A tryptophan stands out in the site on this Nudix hydrolase domain-containing protein, sitting in a loop amid a surface rich in aromatic rings, prolines and arginines.

The target sequence is: MDRAHQGISSADSGFFDRFAPPPAGGRRSSVLILFGPNPAGGEDVVLTERAHTLRTQPGDISFPGGKREPHDASDAAAALREAQEEVGIDPDTVDVVAELPEIYLSPRRFVVTPVLAWWREPGHVDGIDPGEVHRAVRAPLADLLDPSARFTVTHPSGYVGPGFEFDGLFVWGFTAGLLSAVLDFGGLTLPWDRSVERPLPERYQPGGRRDALTQTATEGRA

The starting design, a 63-residue minibinder, is: MELLSAEKYIDGDGDEMVNMLVRARDGVTEFEIFVLDEQVDPETITEDELRDHTAAFFFRIRF

All structures and outcomes here are computed predictions, untested by experiment. That tryptophan, target Trp172, meets the binder's helix. Each variant is compared with its parent, the best design up to that point.

The first variant pairs A24Y, where a loop alanine rests on target Pro156, with T54N, where a helix threonine grazes target Ser157. It ranks far worse. The binder cannot be placed reliably, so there are no new contacts to read. Tyrosine may be too bulky beside the proline, but either mutation could be responsible.

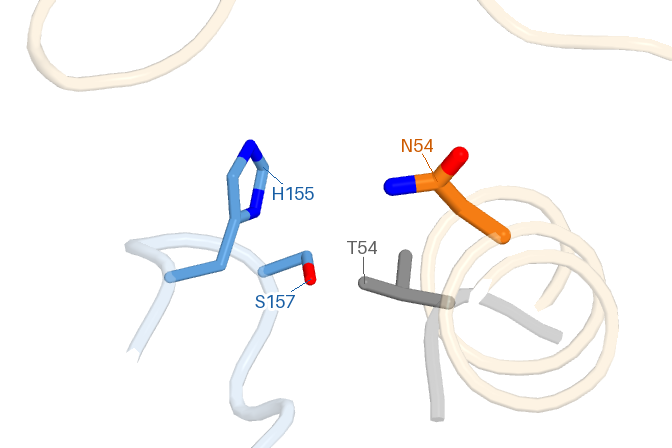
T54N near target His155 and Ser157, with the old side chain gray, the new one orange and target residues blue. Only one of the repeated predictions is pictured each time, with dashes for its possible hydrogen bonds; the text goes by what most predictions agree on, which may be fewer bonds.

F31A and F58R replace two binder rings that both lie against target His155 and Ser157; Phe58, on the helix, also reaches Tyr159, Trp172 and Leu200. Predicted affinity falls steeply, and no dependable pose emerges. Stripping both rings from one patch probably costs too much packing.

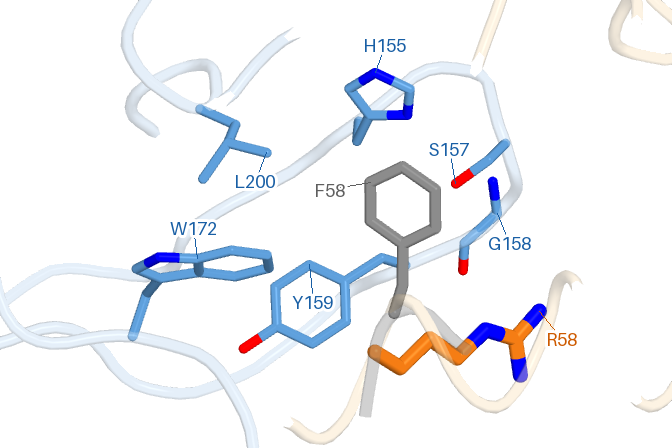
F58R with target His155, Ser157, Tyr159, Trp172 and Leu200.

In the binder's C-terminal loop, R62G removes an arginine that only brushes target Gln57. This variant ranks better and becomes the parent. The glycine forms backbone hydrogen bonds with target Arg50 and Gln57, suggesting that losing the side chain lets the main chain settle closer.

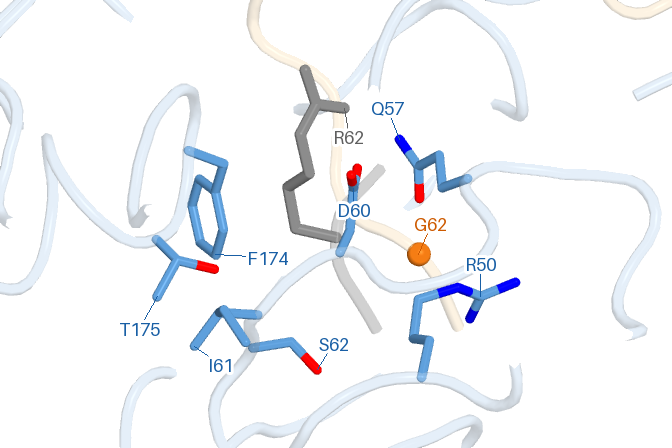
R62G among target Arg50, Gln57, Ser62 and Thr175.

Next come F34L and Q39H. Binder Phe34, on the third strand, contacts target Pro206, Arg221 and Ala222, while the loop residue Gln39 hydrogen-bonds to the backbone of target Ser106 and Pro107 and leans on Arg109. The pair comes out behind in the prediction. Both replacements merely skim the target, and binder Leu36 loses its backbone bond to Pro107 and its contact with Arg108. A looser hold on this target loop is the likely cost.

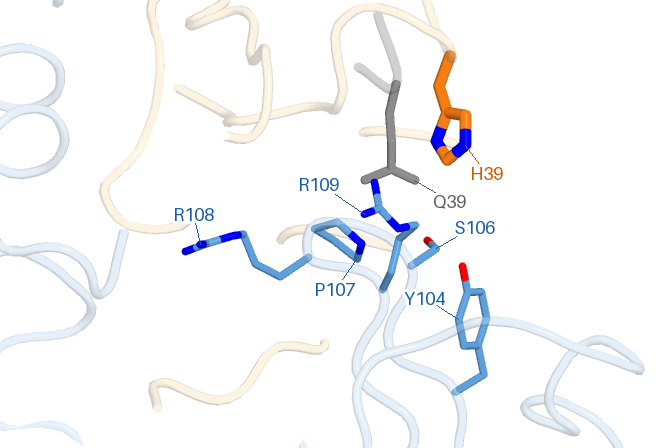
Q39H beside target Ser106, Pro107 and Arg109.

L36V alters that third-strand leucine, which touches target Pro107, Arg108 and Arg109, and A56L enlarges a helix alanine lying on Pro107. The combination is computed to be strongly unfavorable. Val36 keeps the backbone bond but loses Arg108, Leu56 meets target Phe19, and the binder shifts, breaking the bonds from its Gln39 to the target backbone. Crowding at position 56 may contribute, though neither mutation is tested alone.

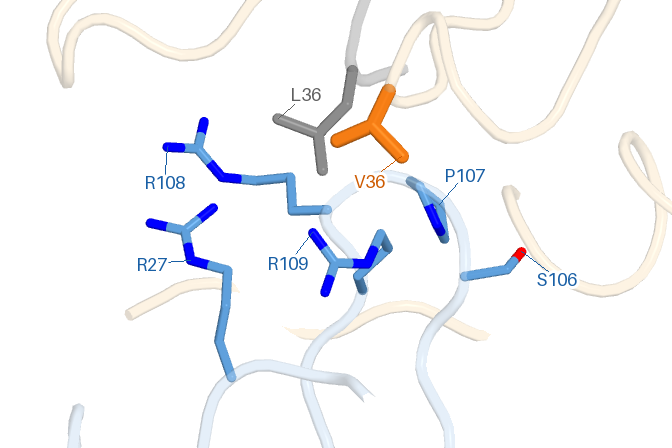
L36V against target Pro107, Arg108 and Arg109.

E32N changes a third-strand glutamate resting on target Pro206, and F58I swaps out the ring that spans target His155, Tyr159 and Trp172. The variant ranks far below the parent. Without a trustworthy pose, contacts cannot explain the result, although isoleucine plausibly covers less of the aromatic patch.

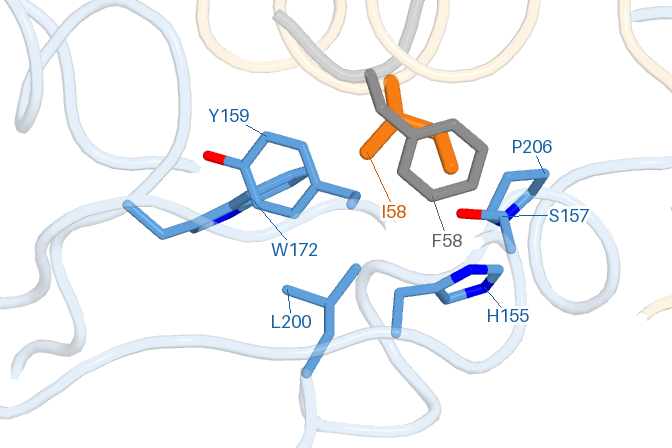
F58I with target His155, Tyr159, Trp172 and Pro206.

F63Q acts alone on the binder's terminal phenylalanine, which nestles among target Ser29, Val31, Gly65, Gly66, Phe110 and Val112. Predicted affinity falls sharply. The glutamine only grazes target Arg50 and Leu105, and the binder moves, losing several contacts with Pro107. The ring appears to anchor the tail in a largely nonpolar pocket that suits an amide poorly.

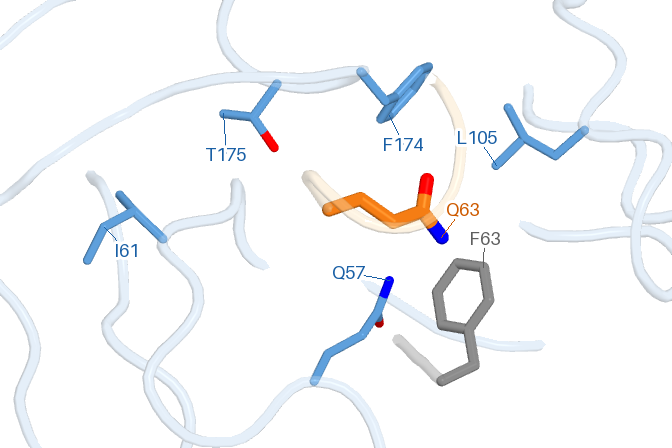
F63Q, with the old binder laid onto the new pose, near target Gln57, Leu105 and Phe174.

R60M and I61Q sit where the binder's helix ends. Arg60 contacts target Gln57 and Trp172, forms a salt bridge with Asp60 and bonds to the backbone of Tyr204; Ile61 lies against target Leu105 and Phe174. This pair comes out far ahead in the prediction, and both mutations are carried forward. In a shifted pose, the two positions roughly trade surfaces. Met60 covers target Leu105, Pro107 and Arg108, while Gln61 lies on Trp172 and Pro206 and bonds backbone to backbone with Phe174. The rearranged fit seems to outweigh the lost salt bridge, with the credit belonging to the pair.

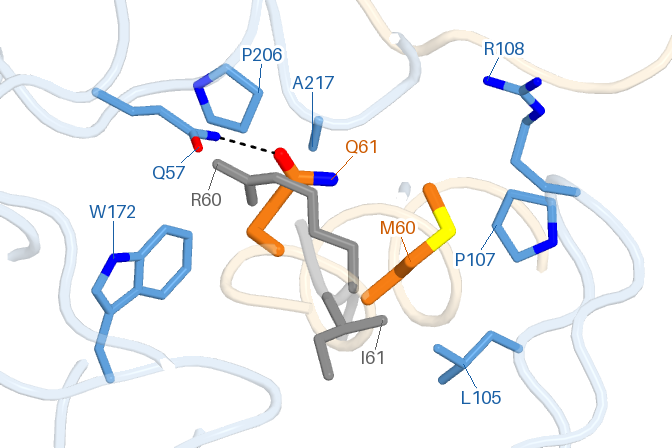
R60M and I61Q among target Gln57, Leu105, Pro107, Arg108, Trp172 and Pro206.

F34S removes a third-strand ring that now touches target Gly207 and Thr218. The ranking is essentially unchanged, and the parent stays. Serine makes only glancing contact with target Pro107, so the ring apparently adds little in this pose.

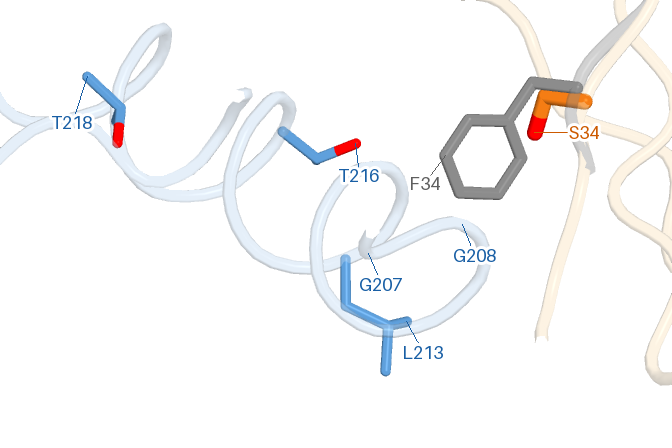
F34S near target Gly207, Leu213 and Thr218.

T29N changes a loop threonine on target Pro156, and F63Y adds a hydroxyl to the terminal ring, now surrounded by target Ser29, Val31, Leu105, Phe110, Val112 and Phe174. Predicted affinity holds about level, and neither mutation is kept. Both residues preserve their packing, and Tyr63 gains a hydrogen bond to Ser29, while some contacts with target Gln205 and Pro107 lapse. The pocket seems to accept a polar group provided the ring remains.

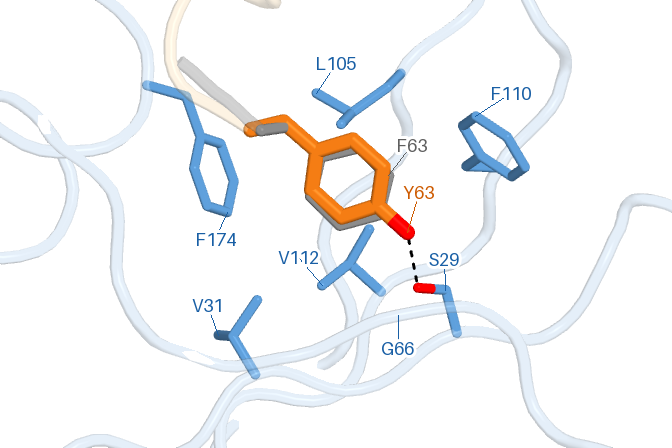
F63Y with target Ser29, Val31, Leu105, Phe110, Val112 and Phe174.

On the binder's first strand, E7S replaces a glutamate that forms a salt bridge with target Arg210. The mutation is computed to be roughly neutral and is left behind. Serine finds no lasting contact. The ion pair may be worth little because water competes well for both charges.

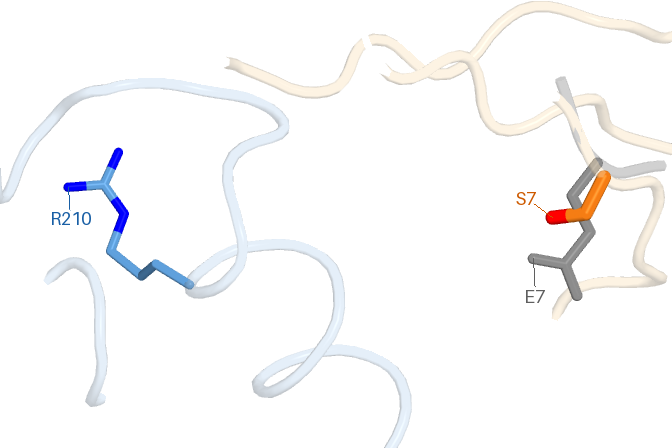
E7S beside target Arg210.

F34D puts an acid in place of the ring on target Gly207 and Thr218, while A55L extends a helix alanine that has no stable target contact. Predicted affinity rises, and this variant becomes the parent. Asp34 forms a salt bridge with target Arg209, Leu55 settles on target Gly158 and Tyr159, and binder Phe58 regains Leu200. Charge pairing, added nonpolar contact or both could account for the gain.

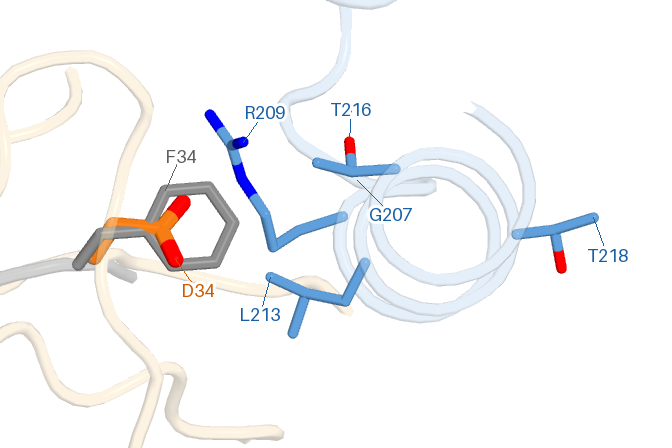
F34D near target Gly207, Arg209 and Thr218.

L21M changes a second-strand leucine that just reaches target Arg210. It comes with F58I, at the ring contacting target His155, Ser157, Tyr159, Trp172, Leu200 and Pro206. The variant ranks worse. Met21 has no consistent partner, and Ile58 stays on the patch but gives up Ser157 and Leu200, which fits the idea that a branched side chain cannot match the ring's reach.

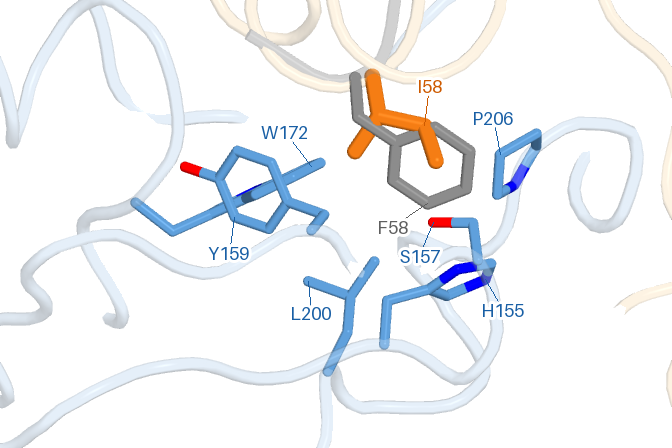
F58I among target His155, Ser157, Tyr159, Trp172, Leu200 and Pro206.

D13E lengthens a loop aspartate paired with target Lys67, and F58S reduces that same helix ring to a small polar group. Together they come out far behind in the prediction. Glu13 bridges to both target Arg27 and Lys67, but Ser58 retains only Tyr159. The added salt bridge presumably cannot repay the lost packing.

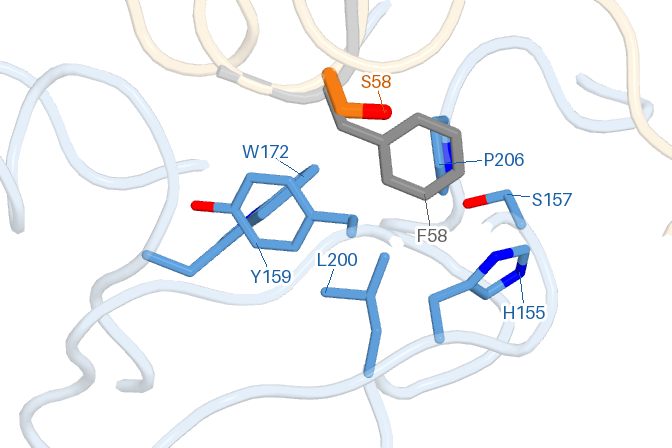
F58S with target His155, Tyr159, Trp172 and Leu200.

L36W enlarges the strand leucine on target Pro107, Arg108 and Arg109, and G62Y puts a ring on the glycine that makes backbone bonds with target Gln57, Ser62 and Thr175. The result is computed to be highly unfavorable. Tyr62 gains target Asp60, Trp172 and Tyr204, but of its backbone bonds only that to Thr175 survives. Trp36 loses target Arg108, and binder Glu38 loses its salt bridge to Arg109. Bulk at either position may disturb the close polar contacts around it.

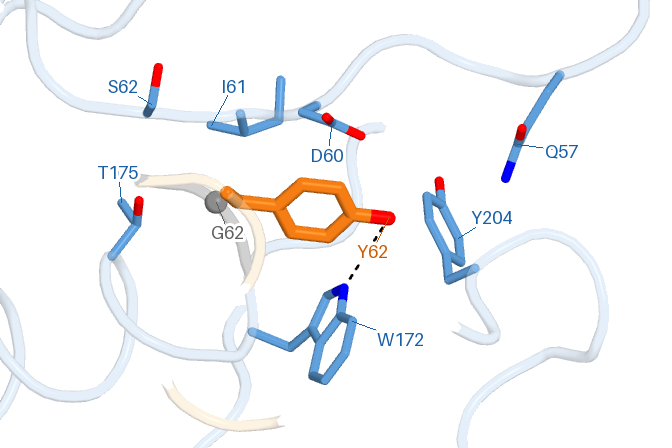
G62Y among target Gln57, Asp60, Ser62, Trp172, Thr175 and Tyr204.

The best design carries F34D, A55L, R60M, I61Q and R62G. It ranks far better than the start, and its interface is predicted with confidence.

Its sequence is: MELLSAEKYIDGDGDEMVNMLVRARDGVTEFEIDVLDEQVDPETITEDELRDHTLAFFFMQGF

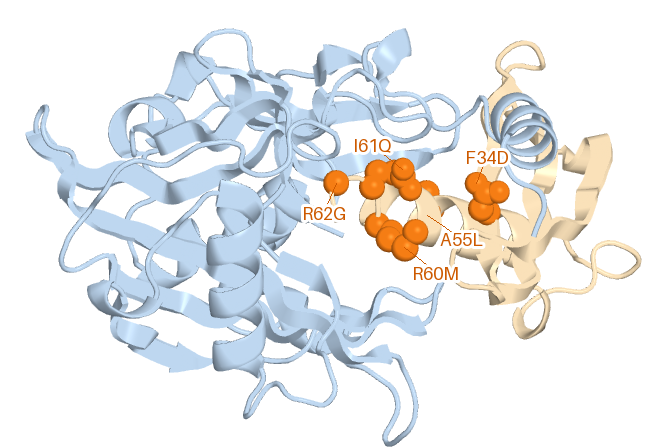
The whole final complex, with the target pale blue, the binder pale orange and side chains that differ from the start as orange spheres.

The predictions favor a binder whose helix and tail present aromatic rings. Position 63 suits phenylalanine or tyrosine, but not glutamine, in the pocket around target Val31 and Phe110. Phe58 spans the target's His155, Tyr159 and Trp172 patch, and every variant replacing it ranks lower, though each carries a second mutation. Binder Phe59, never varied, lies against target Phe15, Phe19 and Phe174. Between these rings, the favored arrangement is Met60 with Gln61, followed by a glycine that lets the backbone hydrogen-bond to the target.

Elsewhere on the binder, the predictions favor Asp34 together with Leu55, facing target Arg209 and Tyr159 respectively, and keeping Leu36, Gln39 and a small Ala56 around target Pro107. Acidic side chains complement the target's basic residues, but a salt bridge can be dispensable, as at binder Glu7. The changes to avoid appear to be removing the ring at 58 or 63 and, judging from paired mutations, reshaping 36 or adding bulk at 56 or 62.